An Antibody Fv Against a Heavy-Metal-Associated Domain: Substitutions at the Interface

The target is a heavy-metal-associated domain-containing protein from Bacillota, and the sequence used may be one domain of it. Domains of this family are small folds that typically bind metal ions through cysteines. The binder is an antibody Fv, a heavy and a light variable domain.

Target sequence: MKRVIEVEGMCCKRCAERAERKLCLLDGVTGAKANFKKGIIFVETTLPDEALAACVTSAGFTVKAIRERRGIFS

Starting design, heavy and light chains: VH: QVQLQQSGTELVMPGASVKMSCKASGYTFKNSSTHWVKQRPGQGLEWIGSIYIRSGSTSHNEKFKGKATLTVDESSSTAYMQLSSLTSEDSAVYFCSRSTDRSRAMDYWGQGTSVTVSS VL: DIVLTQSPAILSVSPGERVSFSCRASQNIQIFLHWYQQRTNESPRLIIKYANLLSSGIPSRFSGSGSGTDFTLSINSVESEDIADYYCQQNRSLPYTFGGGTKLELK

Residues are numbered sequentially along each chain. The structures were modelled and the binding effects computed from those models; nothing here was measured.

The site on the target combined helical residues (Leu25, Asp49, Glu50, Ala51, Ala53, Ala54, Cys55, Thr57, Ser58) with loop residues (Leu26, Asp27, Thr46, Leu47, Pro48). It was a small greasy surface bordered by acids. In the starting design, heavy Arg102, Ser103 and Arg104, all in CDR-H3, met Asp49, Glu50 and the Thr46-Pro48 stretch. Light Gln30, Ile31 and Phe32 in CDR-L1 covered Leu26, Leu47 and the alanines. Light Lys49, Tyr50, Asn52 and Leu53 lay along the helix from Glu50 to Thr57, and light Arg92 in CDR-L3 paired with Asp27. Each round below was compared with the template, the best design so far.

1. The first substitution was N52H in light CDR-L2, and it ranked worse than the template. Asn52 had hydrogen-bonded to the backbone of target Ala54 and packed against Ala54 and Thr57. His52 lost all of that and rested on Ser58 instead. The backbone of heavy Arg102 gained hydrogen bonds to the backbone of Asp49 and Glu50, but the prediction still fell. The larger histidine ring probably could not take the place of the compact asparagine amide. The starting design remained the template.

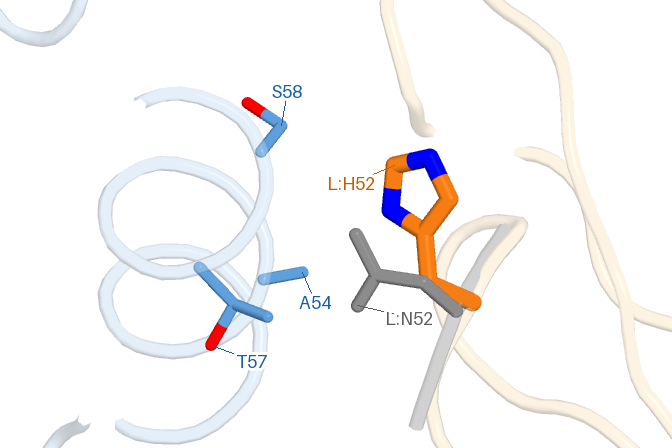
Light N52H, with the old side chain in gray, the new one in orange and target residues Ala54, Thr57 and Ser58 in blue. The close-ups each come from a single predicted structure, whose polar contacts are dashed; only those that persist from model to model count as bonds in the text.

2. Light N52H came again, now joined by K30T in heavy CDR-H1, and predicted affinity was lower than the template's. Neither Lys30 nor Thr30 had a steady contact with the target, while His52 showed the same changes as before, trading Ala54 and Thr57 for Ser58. The likeliest reading is that the lost asparagine contacts mattered here too, with no sign in the model that position 30 made up for them. The template was unchanged.

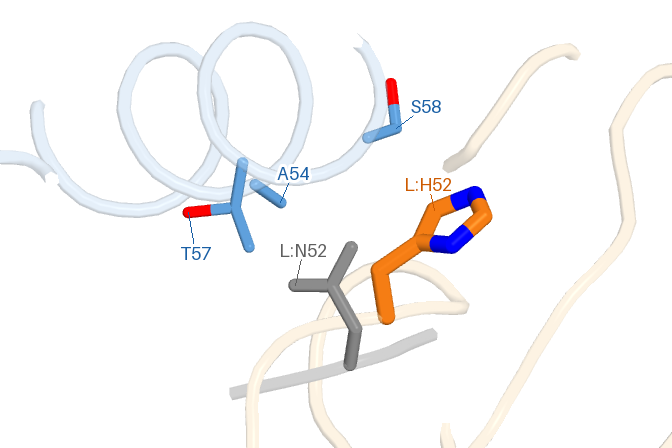
Light N52H from the pair with heavy K30T, shown with target residues Ala54, Thr57 and Ser58.

3. Substitution I31V in light CDR-L1 was predicted to weaken binding. Ile31 had packed against target Leu26, Ala51, Ala54 and Cys55; Val31 kept only Ala54. Valine is just one methylene shorter, and that missing bulk probably left part of the greasy surface uncovered. The template stayed as it was.

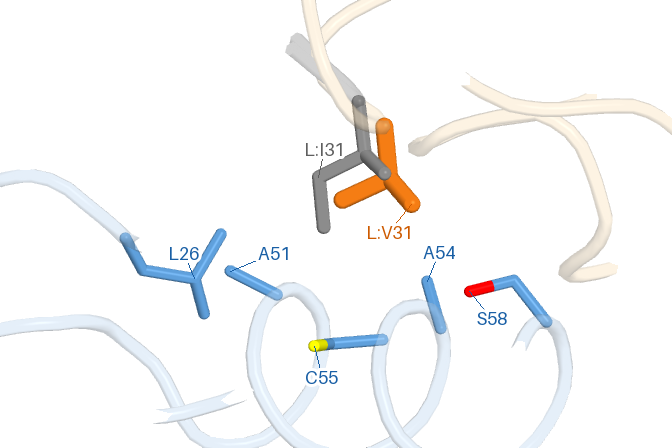
Light I31V beside target residues Leu26, Ala51, Ala54, Cys55 and Ser58.

4. Next door in CDR-L1, light F32Y was disfavored by the calculation. Both the phenylalanine and the tyrosine packed against target Leu47, so the listed contacts do not explain the drop. One possibility is that the added hydroxyl, which found no partner on the target, sat less comfortably than a plain ring. Phe32 stayed in the template.

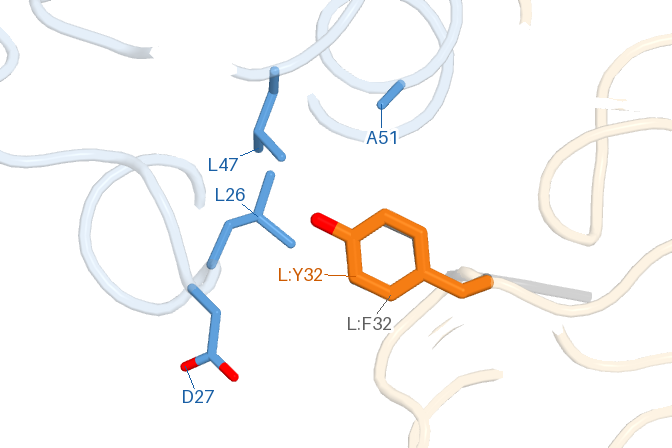
Light F32Y with target residues Leu26, Asp27, Leu47 and Ala51.

5. Two light-chain substitutions were made together, I31L in CDR-L1 and S93R in CDR-L3, and the pair ranked better than the template. Leu31 packed against target Ala54 and Cys55, fewer residues than Ile31 had touched. Ser93 had made no steady contact, whereas Arg93 formed a salt bridge with Asp27. That new pairing of opposite charges is a plausible source of the gain, but the two changes were not tested apart. Both were carried forward into the template.

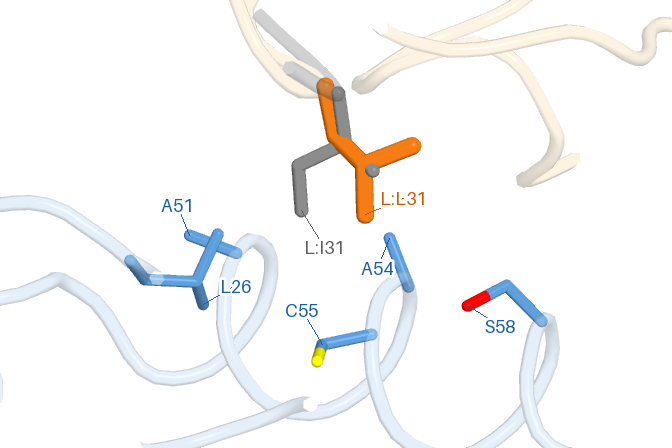
Light I31L with target residues Leu26, Ala51, Ala54, Cys55 and Ser58.

6. Light A51D, in CDR-L2, was predicted to strengthen binding. Neither the alanine nor the aspartate had a steady contact with the target. The one recorded difference was that light Leu31 now packed against target Leu26 as well. The contacts do not account for the gain in any direct way, so its cause is best left open. Asp51 joined the template.

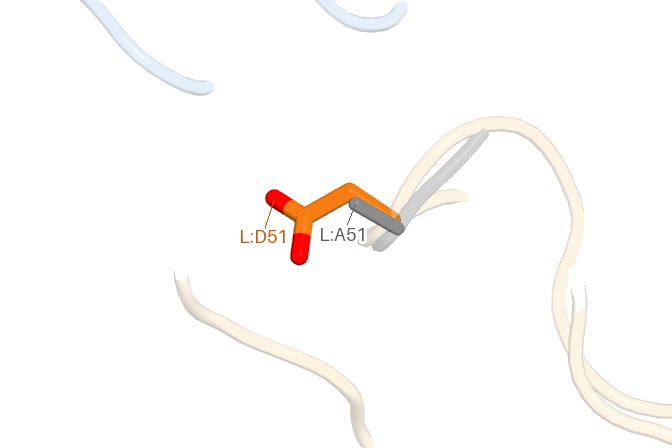
Light A51D, where no target residue is close enough to be drawn.

7. Light Y50R and L53D, both in CDR-L2, were introduced together, and predicted affinity fell sharply. Tyr50 had packed against target Glu50 and Ala51, and Leu53 against Glu50, Ala53 and Ala54. The model gave no reliable placement for the variant, so its new contacts cannot be described. Putting an acidic Asp53 near the acidic Glu50 would be expected to cause repulsion, though the pair does not show which change did the harm. The template kept Tyr50 and Leu53.

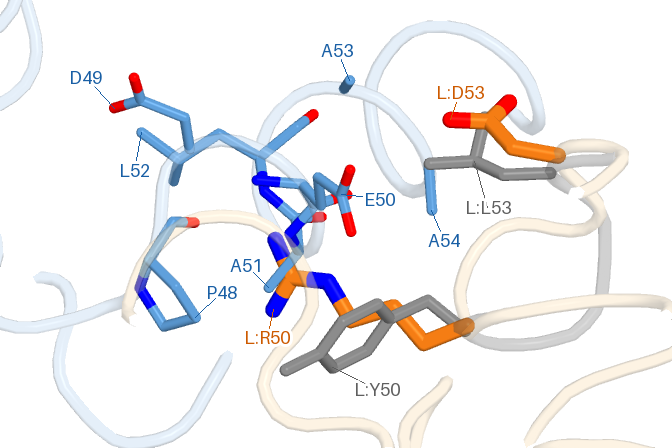
Light Y50R and L53D laid onto the earlier design's pose, with target residues Pro48 to Ala54.

8. Heavy S99D, in CDR-H3, was combined with light R92Y, in CDR-L3, and the pair was favored by the calculation. Position 99 made no steady target contact before or after. Arg92 had held target Asp27 through a salt bridge; Tyr92 hydrogen-bonded to the same aspartate and packed against it. Since light Arg93 also paired with Asp27, a second positive charge there may have been dispensable. How much each substitution contributed is unknown. Both entered the template.

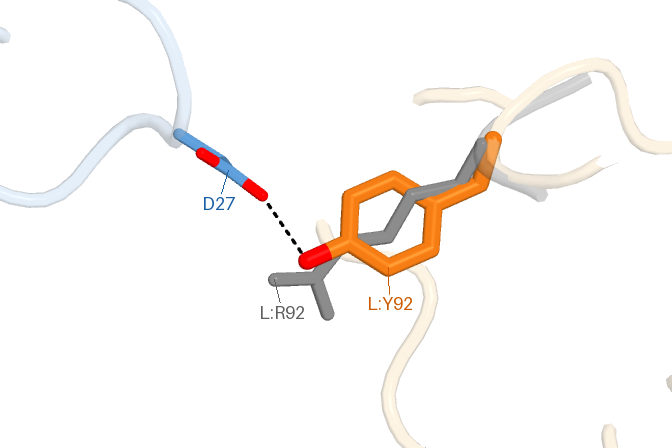
Light R92Y facing target residue Asp27.

9. Light Y50W and L53R changed the same two CDR-L2 positions as round 7, and this pair ranked worse than the template. Locally the contacts grew: Trp50 packed against target Pro48, Glu50 and Ala51, while Arg53 formed a salt bridge with Glu50, hydrogen-bonded to Thr57 and kept Ala53 and Ala54. On the heavy chain, however, the backbone of Arg102 lost its hydrogen bonds to Asp49 and Glu50, and Ser103 lost its own to Glu50. The two bulkier side chains may have displaced CDR-H3. The template did not change.

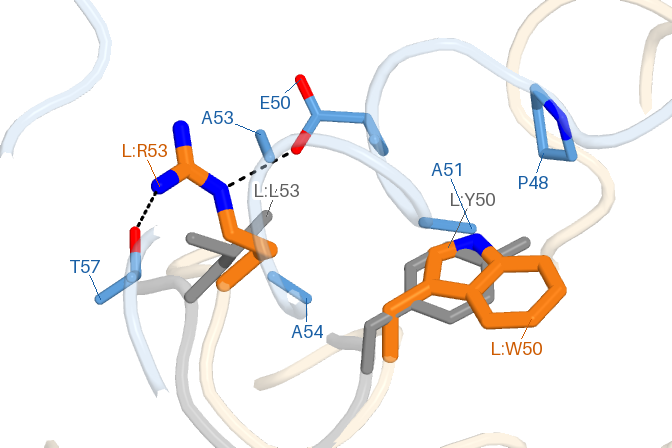
Light Y50W and L53R with target residues Pro48, Glu50, Ala51, Ala53, Ala54 and Thr57.

10. Heavy R102N, in CDR-H3, was paired with light N52T, in CDR-L2, and predicted affinity dropped. Asn102 kept the backbone hydrogen bonds to target Asp49 and Glu50 and still packed against Asp49, but the salt bridge to Asp49 was gone, as expected when a charged side chain becomes neutral. Thr52 lost the hydrogen bond to the backbone of Ala54 and had only slight contact with that residue. Light Leu53 also let go of Ala53. The separate costs cannot be told apart. Arg102 and Asn52 stayed.

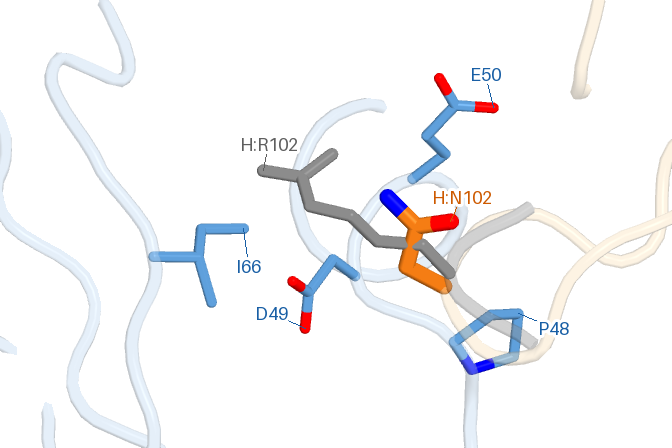
Heavy R102N with target residues Pro48, Asp49, Glu50 and Ile66.

11. Light Y50L was tested alone, and it ranked far worse. Tyr50 had packed against target Glu50 and Ala51; Leu50 reached only Glu50. Contacts also disappeared elsewhere: the Arg102 backbone hydrogen bond to Asp49, heavy Arg104 against Pro48, and light Phe32 against Leu47. Leucine lacks the broad aromatic ring of tyrosine, and that surface probably helped hold the arrangement together. The template kept its tyrosine.

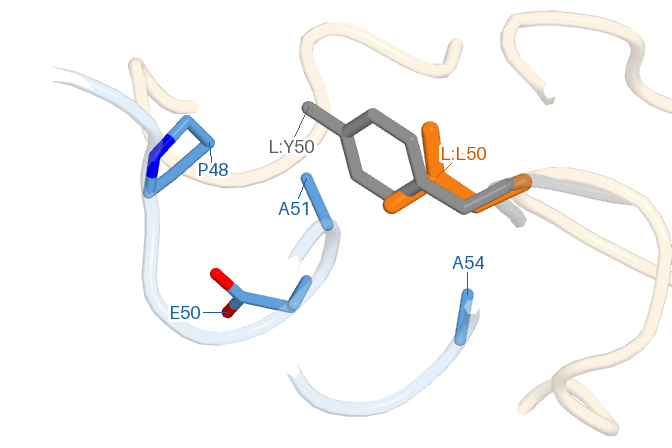
Light Y50L with target residues Pro48, Glu50, Ala51 and Ala54.

12. Heavy R104I and light N52D were made together, and the calculation strongly disfavored them. Arg104 had hydrogen-bonded to the backbone of target Thr46 and packed against Pro48, while Asn52 had hydrogen-bonded to the backbone of Ala54. The variant's interface could not be modelled with confidence. Isoleucine has no polar group with which to replace the arginine's hydrogen bond, which is one likely cost, but the share due to Asp52 is unknown. The template was retained.

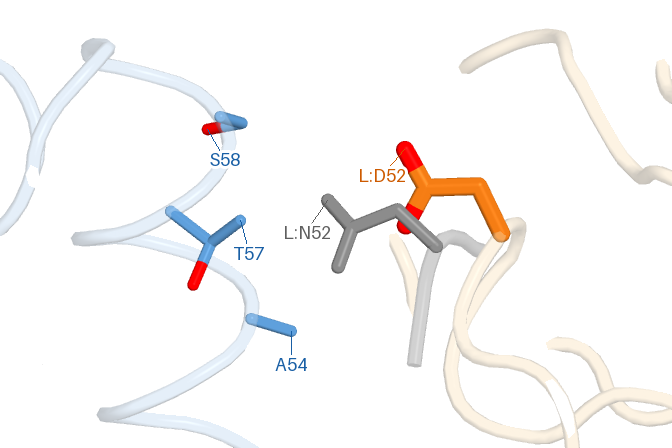
Light N52D with target residues Ala54, Thr57 and Ser58.

13. Light L31N, a single substitution in CDR-L1, was predicted to weaken binding greatly. Leu31 had packed against target Leu26, Ala54 and Cys55. Asn31 gave up all three and hydrogen-bonded to the backbone of Ala51, while light Phe32 picked up packing on Ala51. A polar amide was probably a poor substitute for a hydrophobic side chain on this greasy patch, even with a hydrogen bond in return. Leu31 stayed.

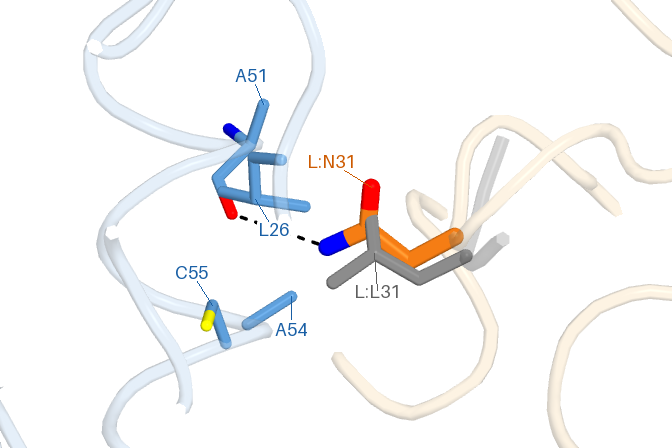
Light L31N with target residues Leu26, Ala51, Ala54 and Cys55.

14. Heavy R104E was joined by light L31I, and predicted affinity was much lower. The template's Arg104 contacts with Thr46 and Pro48, and those of Leu31 with Leu26, Ala54 and Cys55, had no dependable counterpart in the variant's model. Reversing the charge at position 104, close to the acids Asp49 and Glu50, is the more suspect change, since the starting design had carried Ile31 in a modelled interface. The pair still does not prove it. The template stood.

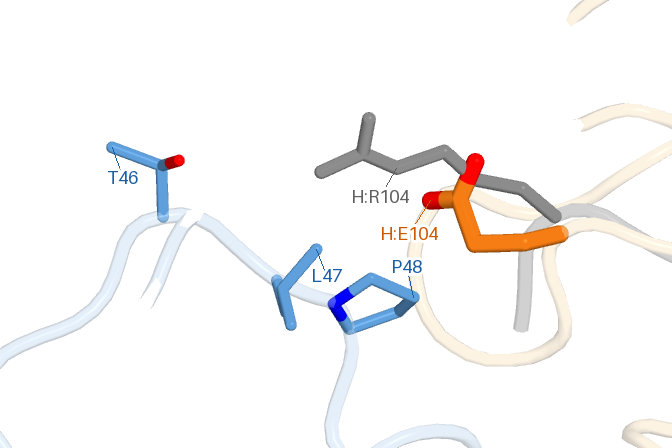
Heavy R104E laid onto the earlier design's pose, with target residues Thr46, Leu47 and Pro48.

15. Heavy S103K, in CDR-H3, ranked worse than the template. Ser103 had both hydrogen-bonded to target Glu50 and packed against it. Lys103 kept the packing but lost the hydrogen bond, and no salt bridge appeared despite the opposite charges. The Arg102 backbone hydrogen bond to Glu50 also vanished, while light Leu31 gained packing on Ala51. The small serine probably suited this spot better than a long, flexible chain. Ser103 was kept.

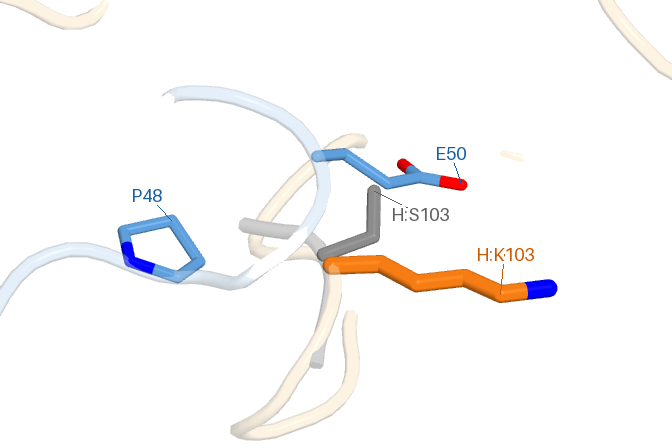
Heavy S103K with target residues Pro48 and Glu50.

The best design overall was therefore the template from round 8. It carried heavy S99D and light I31L, A51D, R92Y and S93R, and its predicted affinity was far higher than that of the starting design.

Final design, heavy and light chains: VH: QVQLQQSGTELVMPGASVKMSCKASGYTFKNSSTHWVKQRPGQGLEWIGSIYIRSGSTSHNEKFKGKATLTVDESSSTAYMQLSSLTSEDSAVYFCSRDTDRSRAMDYWGQGTSVTVSS VL: DIVLTQSPAILSVSPGERVSFSCRASQNIQLFLHWYQQRTNESPRLIIKYDNLLSSGIPSRFSGSGSGTDFTLSINSVESEDIADYYCQQNYRLPYTFGGGTKLELK

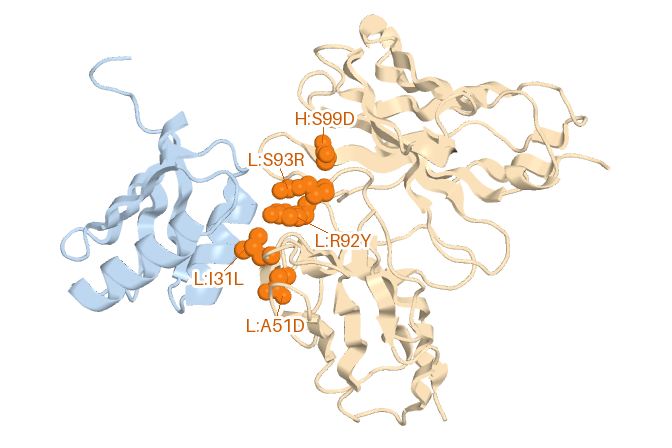
The whole final complex, with the target in pale blue, the binder in pale orange and the side chains that differ from the start as orange spheres.

What did this target want from a binder? The predictions favored a hydrophobic side chain at light 31, against Leu26, Ala54 and Cys55. Valine and asparagine each lost ground alone; leucine was in the best design, though its edge over isoleucine was never isolated. Light 32 favored phenylalanine over tyrosine, against Leu47. Light 50 favored tyrosine: leucine alone was costly, and arginine and tryptophan fared badly in pairs. Light 52 favored asparagine, which held the backbone of Ala54; histidine alone was worse, while threonine and aspartate failed only in company. Leucine at light 53 looked suitable, but its replacements were always paired.

The acids called for polar or positively charged partners. At Asp27, the best design used Tyr92 and Arg93. At Asp49 and Glu50, the predictions favored heavy Arg102 and a small Ser103, with Arg104 alongside on Thr46 and Pro48; the evidence for both arginines comes from paired changes. Light Gln30 and Lys49 also made contacts but were never varied.

The predictions advise against polar groups on the greasy patch, against bulk that may unsettle CDR-H3, and, more tentatively, against new acids in direct contact with this acidic site. Asp51 on the light chain and Asp99 on the heavy chain are no exception, since neither touched the target, and why Asp51 helped in the calculation remains unexplained.